# Mutating a nanobody against a bacterial VOC family protein

The target is a bacterial VOC family protein: MLKLDHFGFVTKDLEKCVRFYEACLAPLGLKLTERGDGFALFGTDPKSPFLWVGTLRPETWTDQHGPGRSPLHMAFSTTDRAEVDAFHQRGLAAGGRDNGAPGPRVGAYKYYAAFLLDPDGNNIEACVREM

The starting nanobody, numbered sequentially: QVQLQESGGGLVQAGGSLRLSCATSTHSLRRYTMAWFRQAPGKEREFVAVLLRGYRAPDYANSVKNRFTISRDNAKNTVYLQMNSLKPEDTAVYYCAAKESLYGVLRPEFYDNWGQGTQVTVSS

All structures and binding changes here are computed predictions, not measurements.

Trial 1. L106R puts a charge in the nanobody's CDR3, where leucine rests against target E34 and F39 and hydrogen-bonds to E34 through its backbone. Predicted binding is much weaker, so the starting design remains the template, the best design so far. No reliable complex emerges, possibly because arginine is a poor partner for the greasy F39 ring.

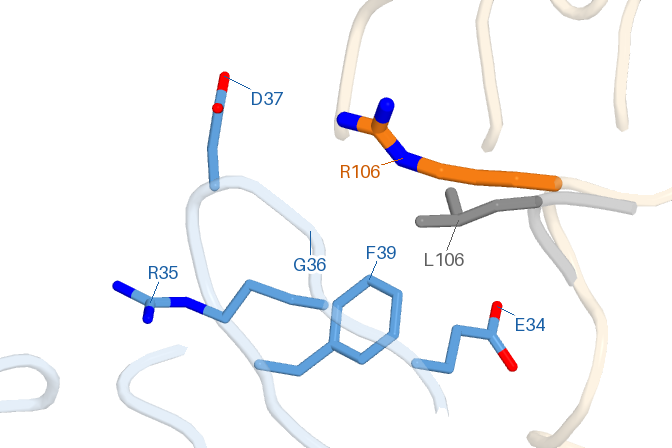
L106R near target E34 and F39, with the old side chain gray, the new one orange and target residues blue. Dashes in these pictures mark polar contacts in a single prediction; the text goes by what most predictions agree on, which may be fewer bonds.

Trial 2. L52P/Y55W/L102F/F110L alters two loops. In CDR2, L52 touches target F39 and L56, and Y55 lies against target W52 and L56–P58. In CDR3, L102 grazes target L41 and W52, and F110 meets target P46 and K47. The variant ranks far worse. Its placement is uncertain, and no single mutation can be blamed.

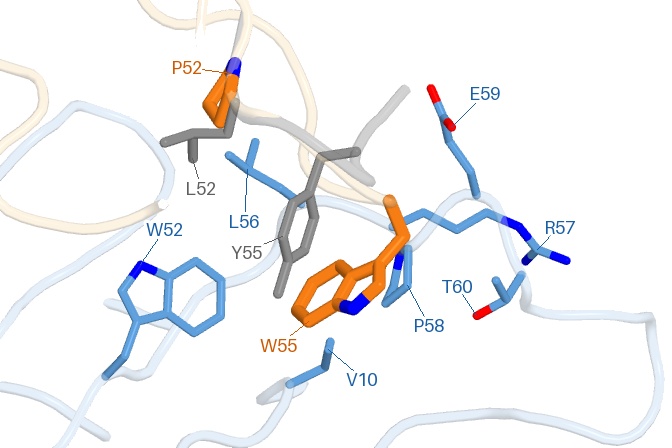
Y55W and L52P overlaid on the template's pose, near target W52 and L56–T60.

Trial 3. L106G removes the side chain that covers target E34 and F39. This is predicted to be very damaging, leaving no dependable binding mode. Together with the arginine result, it suggests that hydrophobic bulk matters here.

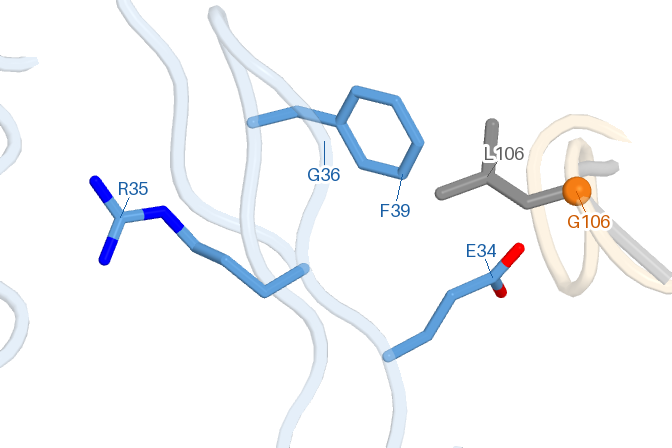
L106G overlaid on the template's pose, near target E34 and F39.

Trial 4. P58G replaces a CDR2 proline that only brushes target L56. Predicted binding is improved, and the variant becomes the template. Glycine makes equally little contact, but nanobody D59 no longer sits near the like charge of target D37. A more flexible backbone may let the loop settle.

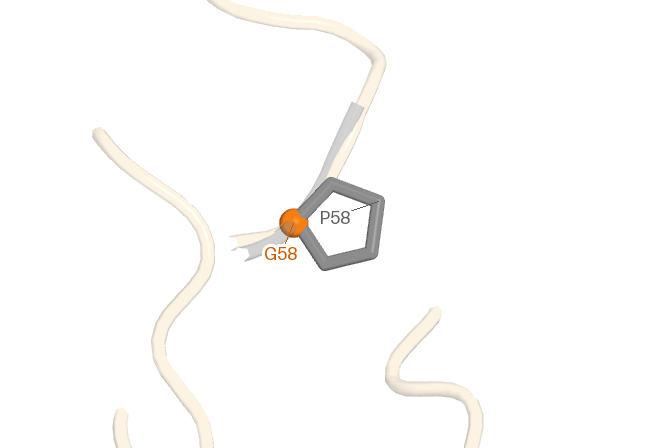
P58G, with no target residue close enough to draw.

Trial 5. Y103R exchanges a CDR3 tyrosine that leans on target L41 and P49. Predicted binding is greatly reduced. The nanobody cannot be placed with confidence, perhaps because this version of the loop relies on the ring's nonpolar contacts.

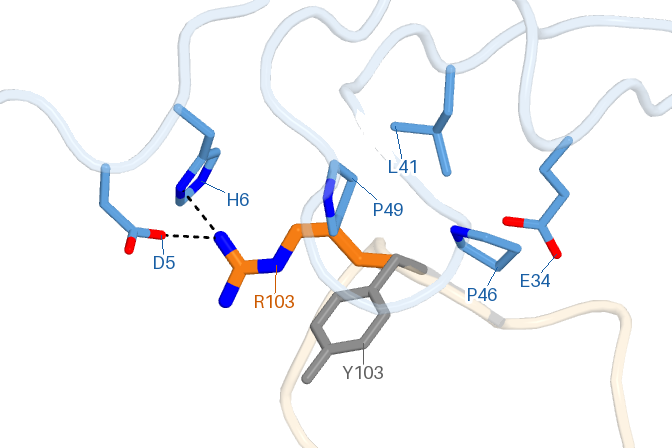
Y103R near target L41, P46 and P49.

Trial 6. A57D adds an acid to CDR2, where alanine hardly reaches target L56. The mutation is predicted to be highly advantageous and joins the template. The aspartate contacts target L56 and R57, forming both a salt bridge with R57 and a hydrogen bond to its backbone. This pairing probably drives the gain, which comes even though nanobody D59 is again close to target D37.

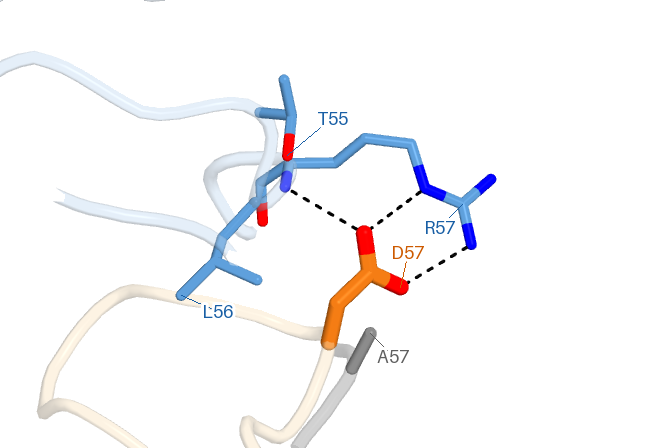
A57D beside target T55, L56 and R57.

Trial 7. D59H changes a CDR2 aspartate that fits against target G36, D37 and F39 and hydrogen-bonds to the backbone of D37 and G38. It ranks far worse, with no convincing complex. The histidine ring may be too bulky for this turn of the target.

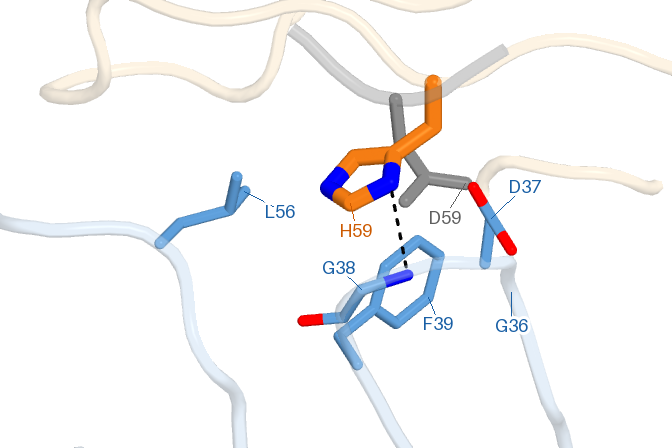
D59H beside target G36–F39.

Trial 8. G54Y/S101A/Y103R/G104A spans CDR2 and CDR3. Nanobody G54 and G104 use their backbones to bond to target E59 and E34 respectively, Y103 touches target P49, and S101 has no lasting contact. Predicted binding is stronger, and all four mutations enter the template. Both backbone bonds survive, while R103 bonds to the backbone of target P46 and S48 and lies along P46, K47 and F50. Framework N74 gains a bond to target E59, and nanobody L106 lets go of target E34. The arginine's contacts may help, but Y103R alone was very damaging in trial 5, so any benefit appears to depend on the other changes since then.

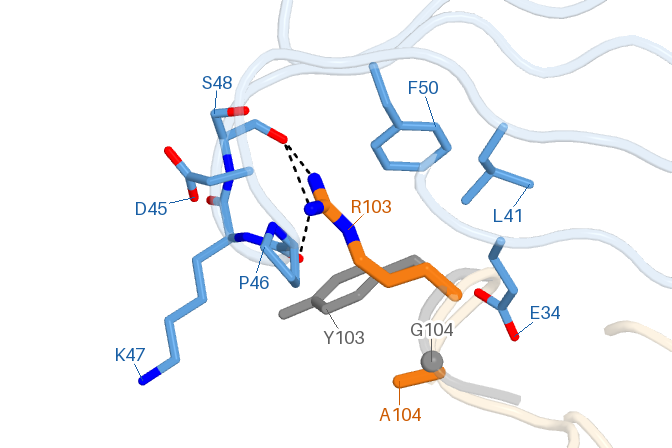
Y103R and G104A near target E34, P46–S48 and F50.

Trial 9. D59S shortens and neutralizes the aspartate bonded to the backbone of target D37 and G38. Predicted binding is essentially unchanged, and the template stays. Serine keeps the D37 bond but loses the G38 bond, while nanobody Y60 gains a backbone bond to D37. That addition and the relief of charge repulsion may offset the loss.

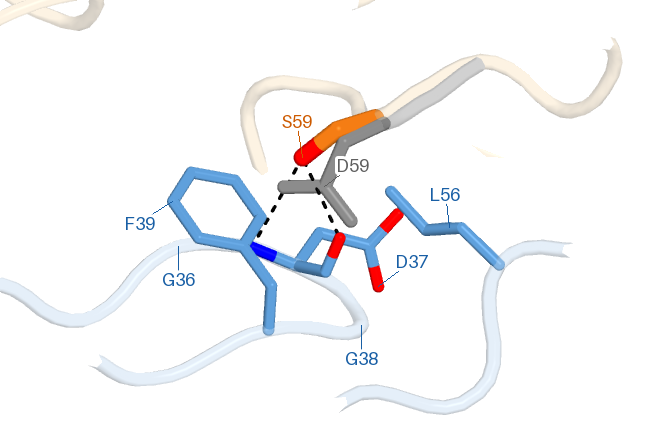
D59S beside target G36–F39.

Trial 10. V105T introduces a hydroxyl at a CDR3 position whose backbone bonds to target E34. It is predicted to be harmless but is not kept. Threonine adds a second hydrogen bond to E34, which perhaps only repays the cost of taking polar groups out of water.

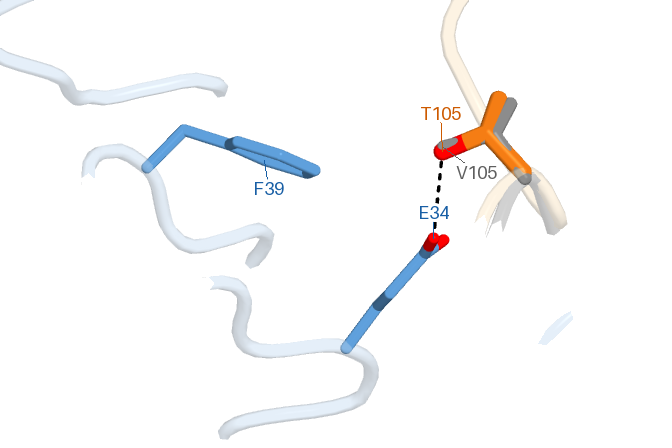
V105T near target E34 and F39.

Trial 11. D59N puts an amide in place of the acid that contacts target D37, G38 and F39. Predicted binding is reduced. Like serine, asparagine sheds the repulsion, keeps the D37 bond and loses the G38 bond, so these contacts do not explain why it fares worse.

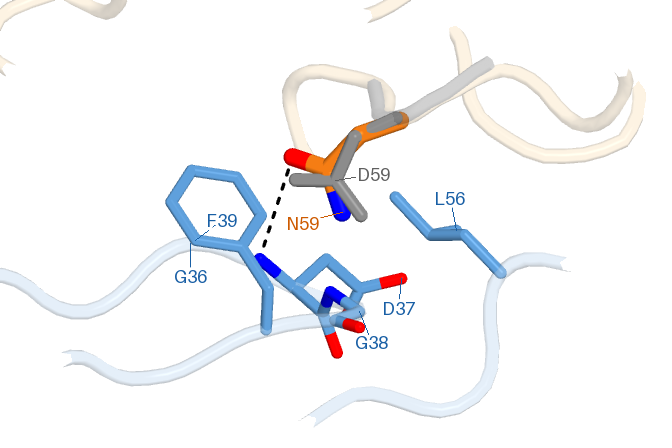
D59N beside target G36–F39.

Trial 12. D57L swaps the aspartate paired with target R57 for a hydrophobic residue of similar shape. The variant ranks far worse. Leucine still touches target L56 and R57, but the salt bridge and hydrogen bond are gone. The gain in trial 6 therefore seems to come from polar pairing more than from filling space.

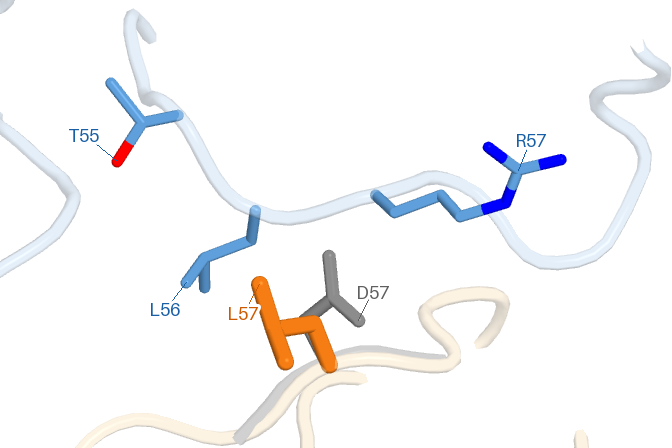
D57L beside target T55, L56 and R57.

Trial 13. G58Y/D59Y/L102T/A104K changes both loops. Nanobody G58 skims target L56, D59 holds the target's D37–G38 backbone, L102 grazes target H6 and F50, and the A104 backbone bonds to target E34. The set is predicted to be very harmful, and no trustworthy arrangement results. Two adjacent tyrosines could crowd CDR2, though the four effects cannot be separated.

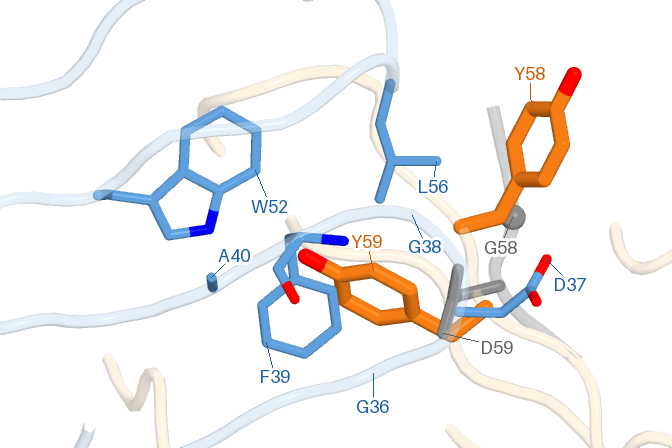
D59Y and G58Y overlaid on the template's pose, near target D37, F39 and L56.

Trial 14. Y55F removes the hydroxyl from the ring lying against target W52, L56, R57 and P58. Predicted binding is about the same, and the template keeps tyrosine. Phenylalanine touches the same residues, suggesting that the hydroxyl is dispensable.

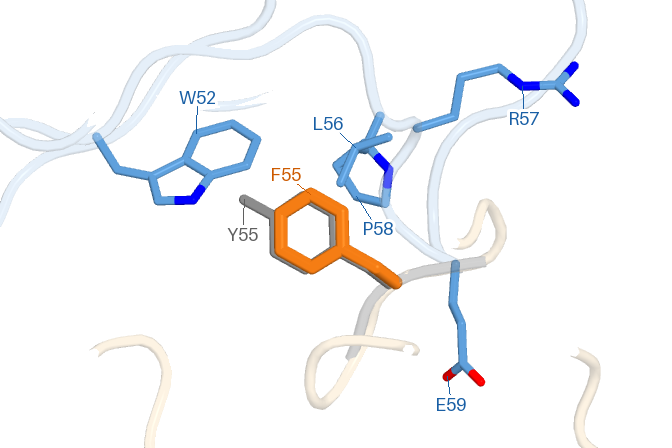
Y55F against target W52 and L56–E59.

Trial 15. Y55K/R56K/R103S/A104L replaces the ring beside target W52, the arginine along target R57 and E59, the arginine bonded to target P46 and S48, and the alanine bonded to target E34. Predicted binding is much weaker. K55 loses contact with target R57 and P58, and K56 lacks the old bond to the target's W61 backbone. S103 touches target L41 and P49 without the arginine's hydrogen bonds, while L104 retains its backbone bond. Any of these losses could contribute.

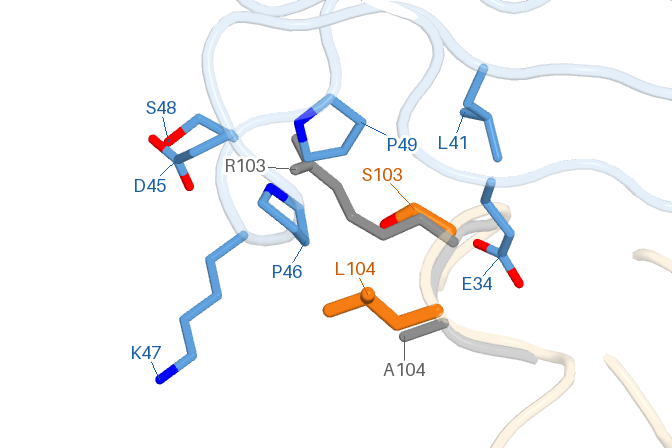
R103S and A104L near target E34, L41 and D45–P49.

Trial 16. Y55H offers a smaller, more polar ring to the tyrosine's partners, target W52 and L56–P58. It is predicted to be tolerated, with no gain, so the template stands. Histidine preserves those contacts, which points to a flat ring as the useful feature.

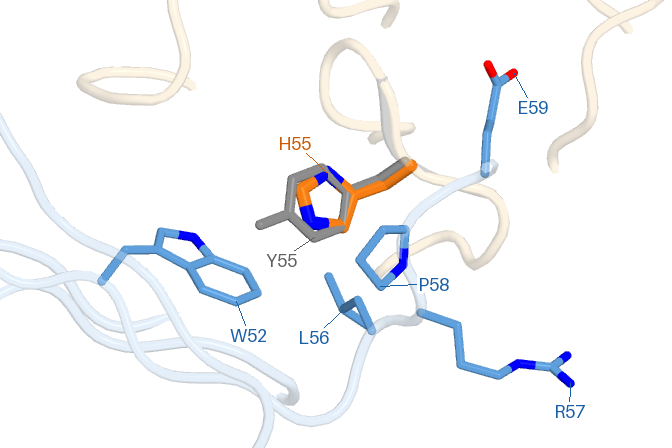
Y55H against target W52 and L56–E59.

Trial 17. R103D reverses the charge of the residue lying along target P46–S48 and F50. The variant ranks worse. Aspartate touches only target P49, and nanobody N74 loses its bond to target E59. A likely cause is that the short acid cannot donate the hydrogen bonds that arginine gave to the target backbone.

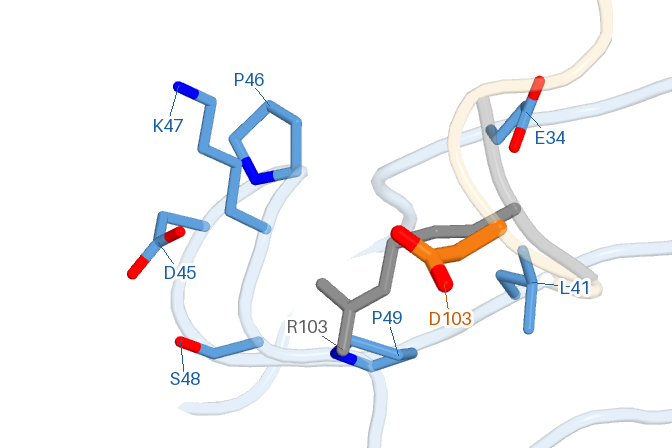
R103D near target D45–P49.

Trial 18. Y55K, now on its own, puts a flexible, charged chain where tyrosine meets target W52 and L56–P58. Predicted binding is sharply reduced, with no well-defined complex. Since phenylalanine and histidine are tolerated, losing the ring is the probable reason, and this could also account for trial 15.

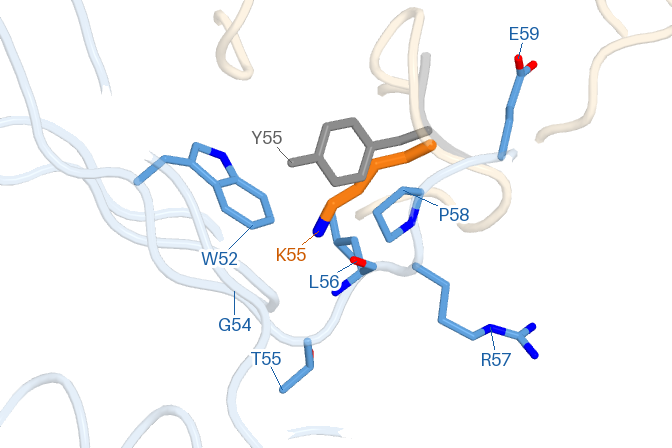
Y55K overlaid on the template's pose, near target W52 and L56–P58.

The best design is the template from trial 8, which carries G54Y/A57D/P58G/S101A/Y103R/G104A. Its interface is confidently modelled, and its predicted binding is far stronger than that of the starting nanobody.

Final sequence: QVQLQESGGGLVQAGGSLRLSCATSTHSLRRYTMAWFRQAPGKEREFVAVLLRYYRDGDYANSVKNRFTISRDNAKNTVYLQMNSLKPEDTAVYYCAAKEALRAVLRPEFYDNWGQGTQVTVSS

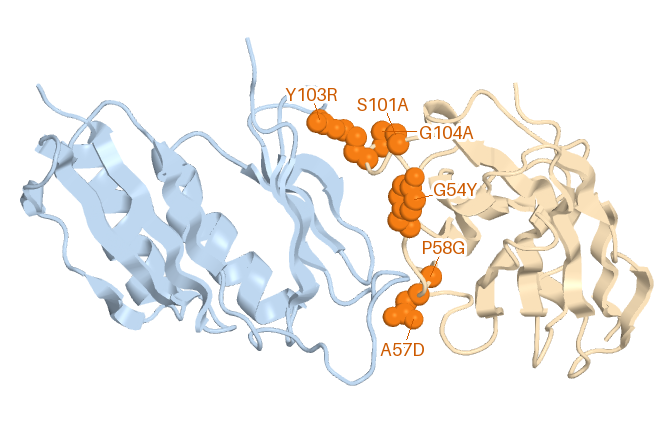
The final complex, with the target pale blue, the nanobody pale orange and mutated side chains as orange spheres.

The predictions favor a binder whose CDR2 follows the target's L56–E59 loop. The clearest preferences are an aspartate at nanobody position 57, to pair with target R57, and an aromatic ring at 55, where tyrosine, phenylalanine and histidine all serve. Glycine is preferred to proline at 58, and aspartate or serine at 59 suits the target's D37–G38 turn. Untested contacts surround these, from nanobody R30, R72 and N74 to target E59 and from nanobody K65 to target D37.

In CDR3, the predictions favor leucine at 106 against target F39, with the backbone at 104 and 105 bonded to target E34. Arginine at 103 suits the target's P46–S48 loop, but only in the context of the final design's other mutations. The single changes to avoid are lysine at 55, leucine at 57, histidine or asparagine at 59, aspartate at 103, and arginine or glycine at 106.